Target, a GCN5-like N-acetyltransferase: MDQLATTLVGELPPDFARWDELLALILSAFAYMDGVIDPPSSAHLLTPESLRRKAGQETGFLALENGRIVGCIFALEREKDFYVGKLAVEPGLQGRGIAGRLMQAVEDLARRHGKQALELQTRIELTANHAAFARLGFHETGRTAHEGHDRPTSITMRKVLS

Starting nanobody, numbered sequentially along the chain: EVQLVESGGGVVQPGGSLRLSCAASGFTFSDYVMYWYRQAAGIERELIAAISEFDATYYVDSVKGRFTISRDNSENTMYLQMNSLRAEDTGLYYCARGDEDSDIDSGPRVSIWGQGTLVTVSS

In silico complex, binder last:
């Protein structure tokens, strides 16, 4: 019997309780940014409680492989679009299309809610991420700066869904 | 109406200590991530320490082990205990209220700044 591991993508269930595991995934997926981006990642301030609060305010999706959490994405509904955040995939599983499937789940949500676009911001130093989001259909639409910086620190990318 | 007021700055010798306070008003303090930034003459403000609404803390390497951030939500006040002060710690120290992070790969956002309190470390 040669069945392959199946990755399942689904919305965070209302009774979800595995906040420590989700936090560990996000921290591991974002660790590569340490020493690369400025300002540093706010992921260092995340707690299980702050993730629970975020999930109560936004729609979260999980990627599961053999019951283990291997990816997540969060989507914040706005007036005309959804804002995408905390896209994380376990580092050893990158390149298997998991990020694309998580993004597709947000696209499907946005269409059900009558929204015509997705938007995200990503750090200007992370050029590999810019290319990855471009392959998912996003285009750069602007640049912003974190407080205390007089130069751009992030790019804004947007994907039109029509 | 939203205000952050720093206090506790002053002149201290190298190796000395100071405790900064940031009094907050006009918002629900316990709901927000709070930051300390500092600004030396001629450079950008730099984040030095952060504390989340759930007391998770973060420090930059240059102050780690010497500075301690804390908060008292019942008094709407954040603190920075600064020990083993060095000349390079001289600058204006700002408290700041954080906003929801909008980056997919996360970063601090500041919505409100205090006015700053001056710390001078000199022999």
């Amino acid at each position: 019997m040669d069945q392959l591991a199946t990755t399942l993508v689904g919305e965070l269930p209302p009774d979800f309780a595995r906040w420590d595991e989700l936090l560990a995934l996000i921290l591991s997926a974002f660790a590569y940014m340490d020493g690369v981006i400025d300002p540093p990642s706010s992921a260092h301030l995340l707690t299980p409680e702050s993730l629970r609060r975020k999930a109560g305010q936004e729609t979260g999706f999980l990627a599961l492989e053999n019951g283990r959490i291997v990816g997540c994405i969060f989507a914040l509904e706005r007036e005309k679009d959804f804002y995408v955040g905390k896209l994380a995939v376990e580092p050893g599983l990158q390149g298997r299309g998991i990020a694309g499937r998580l993004m597709q789940a947000v696209e499907d949500l946005a269409r059900r809610h009558g929204k015509q676009a997705l938007e995200l911001q990503t750090r200007i130093e992370l050029t590999a991420n810019h290319a990855a989001f471009a392959r998912l259909g996003f285009h750069e639409t602007g640049r912003t700066a974190h407080e205390g910086h007089d130069r751009p620190t992030s790019i804004t990318m947007r994907k039109v869904l029509s | 109406e939203v205000q952050l007021v720093e206090s506790g700055g002053g002149v201290v010798q190298p190796g000395g200590s100071l405790r900064l306070s940031c009094a907050a008003s006009g918002f629900t303090f316990s709901d927000y991530v709070m930051y300390w930034y500092r600004q030396a003459a001629g450079i950008e403000r730099e984040l030095i320490a952060a504390i989340s609404e759930f007391d998770a803390t973060y420090y930059v390497d240059s102050v780690k082990g010497r500075f301690t951030i804390s908060r008292d939500n019942s008094e709407n006040t954040m603190y920075l205990q600064m020990n083993s002060l060095r000349a390079e710690d001289t600058g204006l120290y700002y408290c700041a209220r954080g906003d929801e992070d909008s980056d997919i790969d996360s970063g601090p956002r500041v919505s409100i700044w205090g006015q700053g309190t001056l710390v001078t470390v000199s022999s």

Every structure and effect described here is computed by prediction rather than measured.

## Round 1

Problem: What does A50→K do in the binder's CDR2?

Solution: The variant is predicted to bind worse, so the starting design remains the running best. A50 rests against target L45, a hydrophobic spot that probably suits a long, charged lysine poorly. The model cannot place the variant reliably.

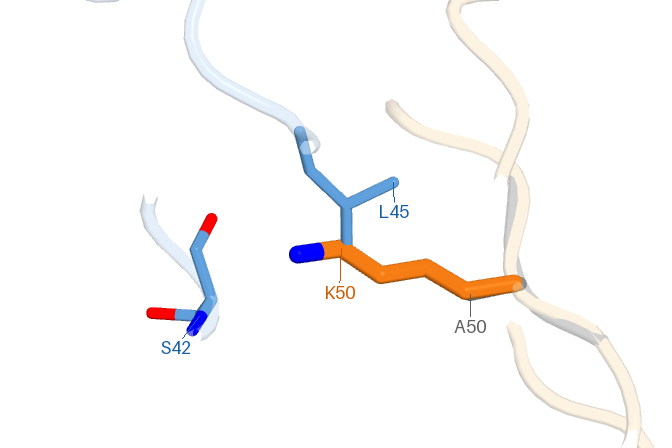
A50→K overlaid on the earlier pose, with the old side chain gray, the new one orange and target S42 and L45 blue. Here and below, any dashes link polar atoms that lie close in one sampled model; only those that persist from model to model count as bonds in the text.

## Round 2

Problem: How does I104→R/P108→M in CDR3 fare?

Solution: The modelled interface improves, making this the running best. I104 sat among target V84, L87, L120 and F133, whereas R104 finds no stable partner. M108 trades proline's contact with target P39 for P40, S42 and L45. Its longer, flexible side chain may help, but neither change is tested alone.

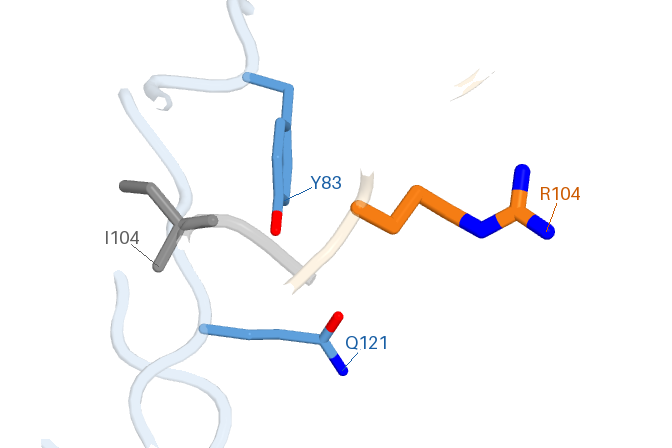
I104→R near target Y83 and Q121, with the old binder overlaid on the new pose.

## Round 3

Problem: What follows from F54→D/R109→L, in CDR2 and CDR3?

Solution: The pair underperforms in silico. The F54 ring lay across target E49, S50 and R53; aspartate instead forms a salt bridge to R53 and a hydrogen bond to T47. Binder position 109 touches target H146 either way.

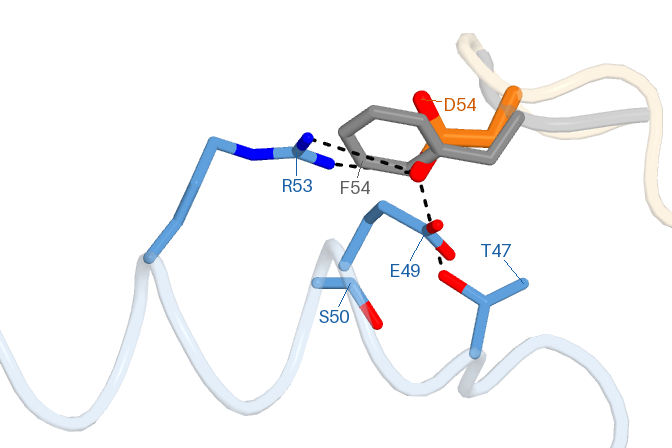
F54→D beside target T47, E49, S50 and R53.

## Round 4

Problem: What about V33→A/R104→I/M108→L, spanning CDR1 and CDR3?

Solution: The predicted effect is negative. V33 only grazed target L45, R104 had no fixed partner, and M108 lay against target P40, S42 and L45. With the variant's placement uncertain, no single cause emerges.

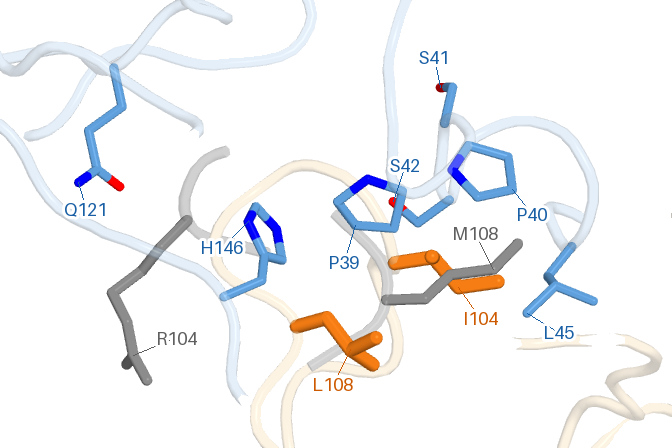
R104→I/M108→L overlaid on the earlier pose, near target P40, S42, L45 and Q121.

## Round 5

Problem: How does the binder respond to F54→V/Y58→K/S106→D?

Solution: By the model, it is far less likely to bind. CDR2 loses two rings, F54 against the target helix bearing R53 and Y58 against target P40 and H44, while S106 in CDR3 only brushed target R123. Lost aromatic packing is a plausible cause, though there is no dependable structure to check.

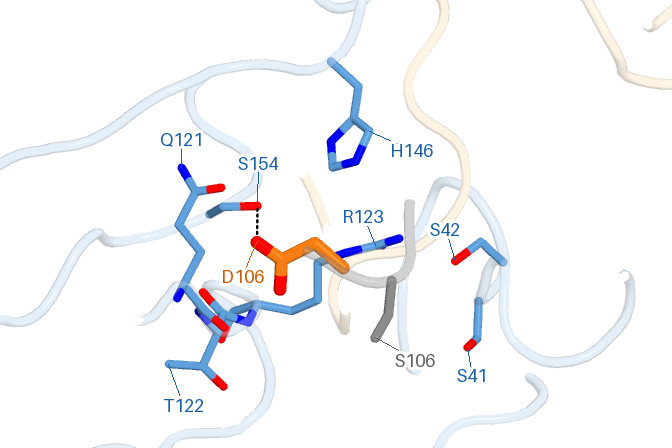
S106→D near target S41, S42 and R123.

## Round 6

Problem: What happens with A56→F in CDR2?

Solution: The modelled interface deteriorates sharply. Alanine's methyl group sits against target L45, probably leaving too little room for a phenyl ring. No clear binding arrangement emerges.

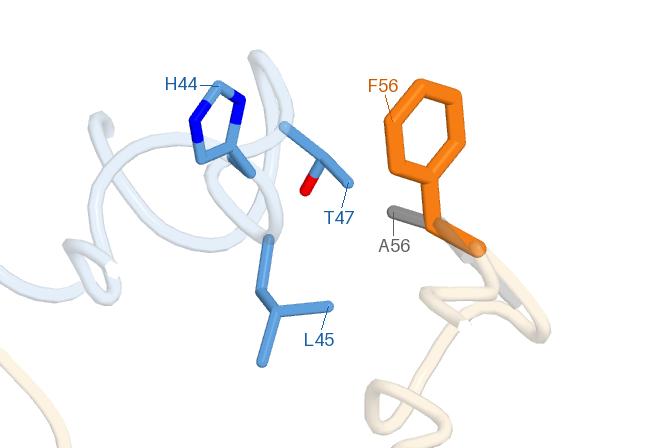
A56→F beside target H44, L45 and T47.

## Round 7

Problem: What does R109→L do on its own?

Solution: It is predicted to bind worse, so round 3's loss cannot be pinned on F54→D. Both side chains touch target H146, and binder R104 even gains contact with target Y83. The contacts do not explain the decline.

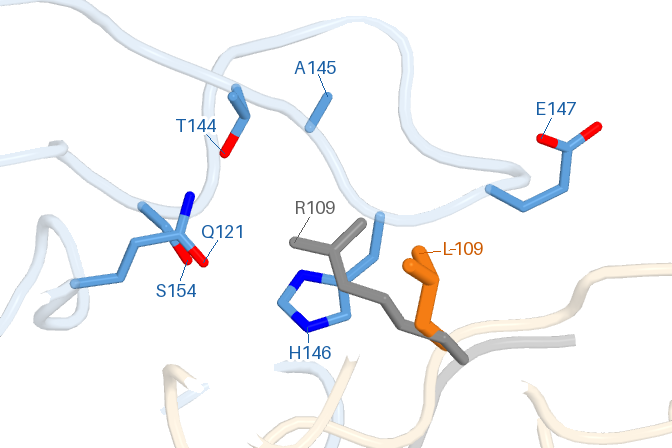
R109→L near target Q121, H146 and E147.

## Round 8

Problem: How does A50→S/V110→Y compare with the running best?

Solution: It underperforms badly in silico. Serine brings a polar hydroxyl to CDR2's contact with target L45, and tyrosine adds bulk in CDR3 where valine just reached target E147. Either could be responsible, and the variant's position is unresolved.

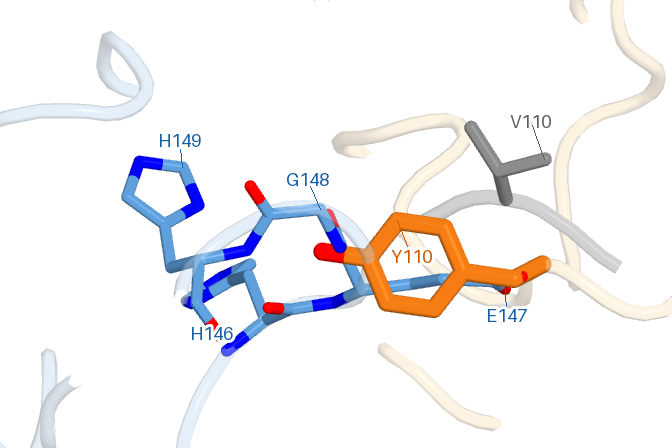
V110→Y overlaid on the earlier pose, beside target H146 through H149.

## Round 9

Problem: What is the effect of R104→L in CDR3?

Solution: The model finds the variant less likely to bind. Leucine removes a positive charge, but arginine had no lasting target contact and the variant cannot be placed with confidence, so the reason is unclear.

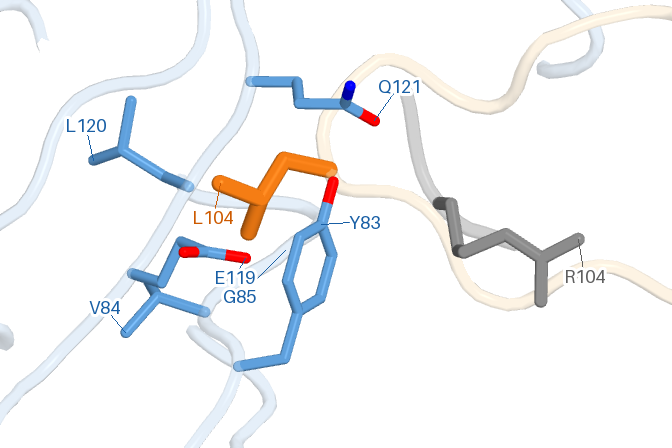
R104→L overlaid on the earlier pose, near target Y83, V84 and L120.

## Round 10

Problem: What comes of E53→N/R104→W?

Solution: The predicted effect is strongly negative. Binder E53 in CDR2 formed a salt bridge with target R53, which neutral asparagine cannot replace. A bulky tryptophan in CDR3 may add to the cost, but no reliable complex shows where it goes.

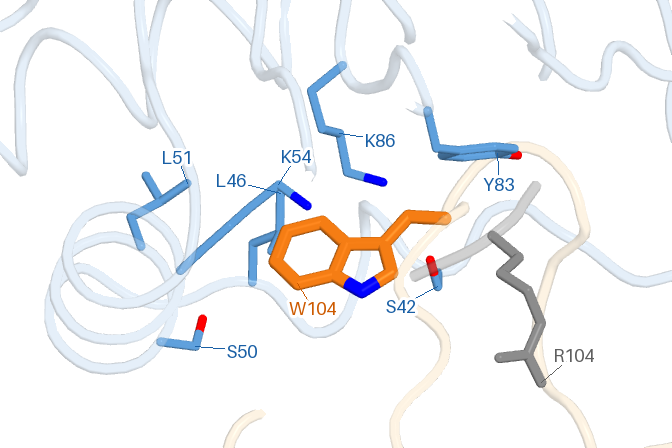
R104→W overlaid on the earlier pose, near target K54, Y83 and K86.

## Round 11

Problem: How does S52→R in CDR2 turn out?

Solution: The variant is predicted to bind far worse. The small serine lightly touched target L45, and arginine probably brings too much bulk and charge there. The model settles on no clear orientation.

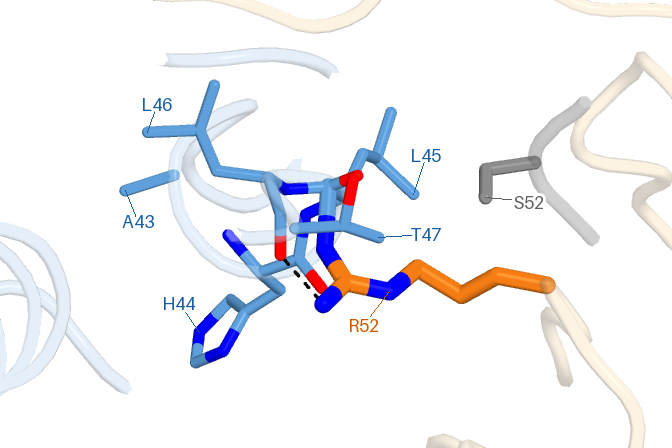
S52→R beside target H44, L45 and T47.

## Round 12

Problem: What does E53→V/Y58→G do in CDR2?

Solution: The modelled interface deteriorates greatly. Valine cannot pair with the charge of target R53, and glycine has no side chain to lay against target P40 and H44. Both losses may matter, though the new geometry is uncertain.

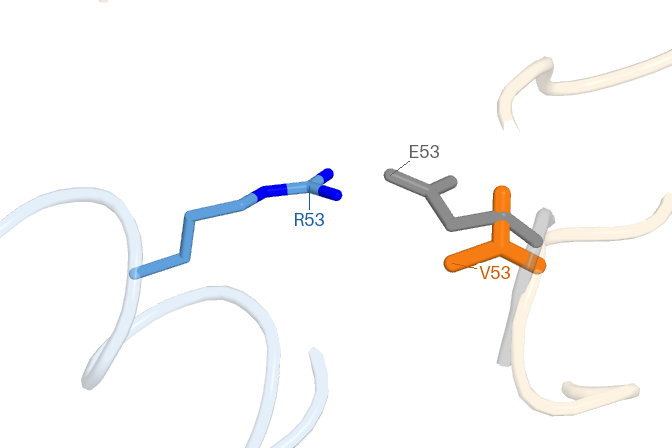
E53→V overlaid on the earlier pose, facing target R53.

## Round 13

Problem: What results from A50→V/Y58→L/S106→D?

Solution: This combination outperforms in silico and becomes the running best. In CDR2, V50 keeps a nonpolar contact with target L45, while L58 retains target P40 and H44 and also reaches L45, which binder M108 leaves. In CDR3, D106 turns serine's glancing contact with target R123 into a salt bridge and hydrogen-bonds to target S42. The acid seems well matched, yet it also appeared in round 5, so the credit belongs to the three changes together.

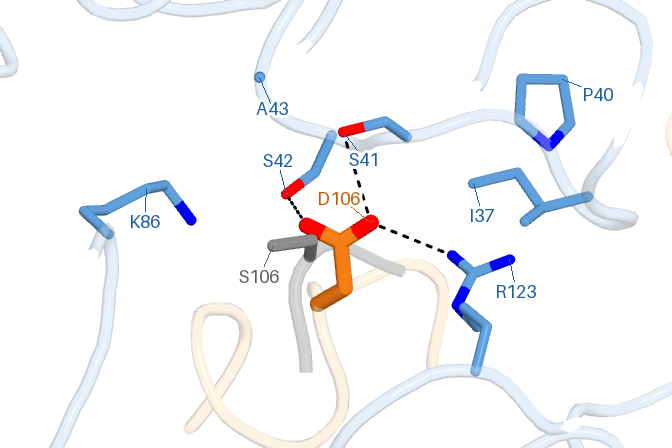
S106→D among target S41, S42, K86 and R123.

## Round 14

Problem: What about D103→L in CDR3?

Solution: The variant is predicted to bind far better and is carried forward as the running best. D103 formed salt bridges with target K54 and K86 but lay close to the negative target E58. Leucine rests on target L45 instead. Relieved repulsion and added hydrophobic packing probably outweigh the lost bridges. Neighbors adjust too: binder R104 gains a hydrogen bond to target Q57, and the D106 backbone switches from target S42 to H146.

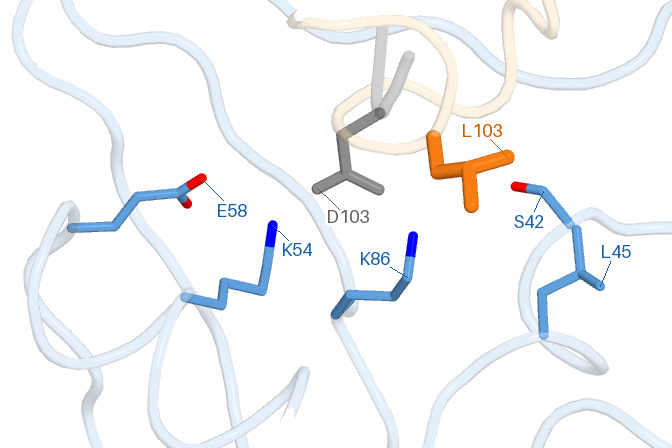
D103→L among target L45, K54, E58 and K86.

## Round 15

Problem: How does E53→Y in CDR2 fare?

Solution: Binding is far less likely, by the model. Tyrosine still touches target R53 but forms no salt bridge, suggesting that charge matters here beyond simple contact. Binder R104 also loses its hydrogen bond to target Q57.

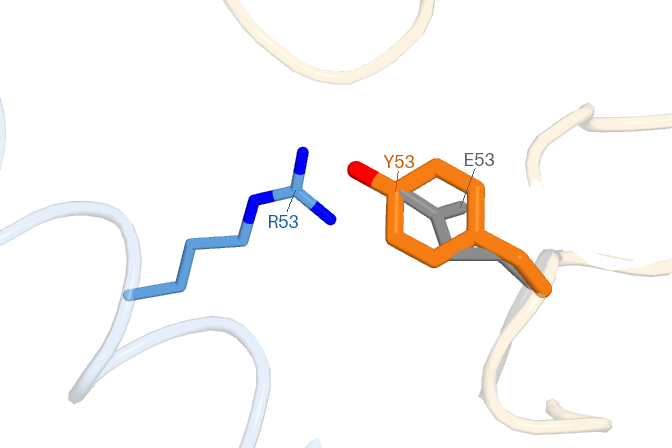
E53→Y beside target R53.

## Round 16

Problem: What follows from R104→Y in CDR3?

Solution: The predicted effect is negative. Tyrosine keeps the hydrogen bond to target Q57 but leans on target K54 instead of L76. Arginine's charge or reach may suit this position better.

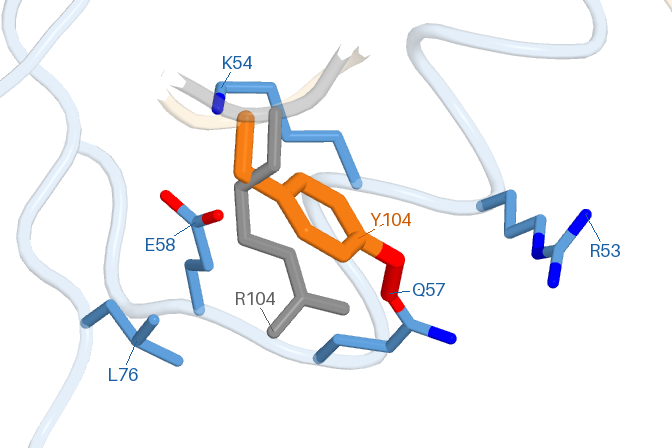
R104→Y near target K54, Q57 and L76.

## Round 17

Problem: What happens with L58→Y/R104→N?

Solution: The modelled interface deteriorates steeply, and the binder shifts on the target. Y58 touches target P40 and H44 but misses L45. The shorter N104 gives up target Q57 and L76, only skimming S42, Y83 and Q121. Binder L103 also leaves target L45, so the cost may extend beyond the two changed residues.

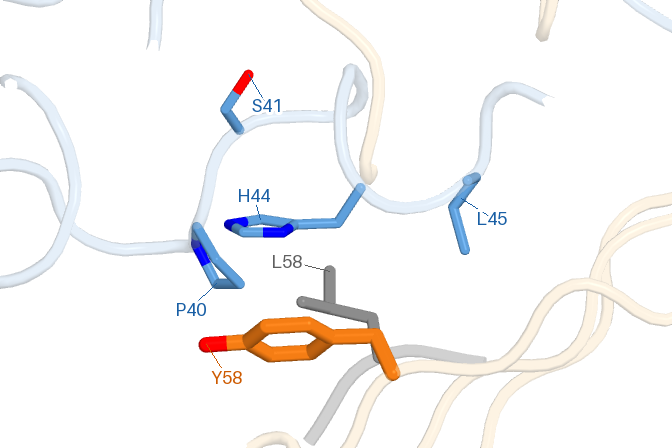
L58→Y beside target P40, H44 and L45.

## What the target wants

The best design overall comes from round 14 and carries A50→V/Y58→L/D103→L/I104→R/S106→D/P108→M. Its interface is confidently modelled, and it is predicted to bind far better than the start.

Final sequence: EVQLVESGGGVVQPGGSLRLSCAASGFTFSDYVMYWYRQAAGIERELIAVISEFDATLYVDSVKGRFTISRDNSENTMYLQMNSLRAEDTGLYYCARGDEDSLRDDGMRVSIWGQGTLVTVSS

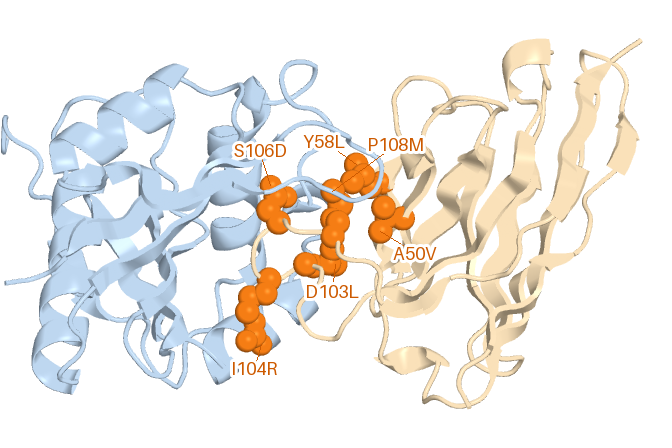
The final complex, with the target pale blue, the binder pale orange and side chains that differ from the start as orange spheres.

The predictions favor a nonpolar cluster around target L45, made of binder V50, A56, L58 and L103, with leucine at 103 the clearest single gain. They also favor acids facing the target's arginines: binder E53 at R53 and, on evidence shared with other changes, D106 at R123. Arginine is preferred at binder position 104, where it reaches target Q57 and L76. Completing the interface, binder F54 covers the target helix at E49, S50 and R53, binder M108 meets target P39, S42 and H146, and binder Y37, V110 and W113 gather around target E147.

The predictions argue against large or positively charged side chains at binder positions 50, 52 and 56, an acid at 103 near target E58, removing the charge at 53, leucine or tyrosine at 104, and leucine at 109.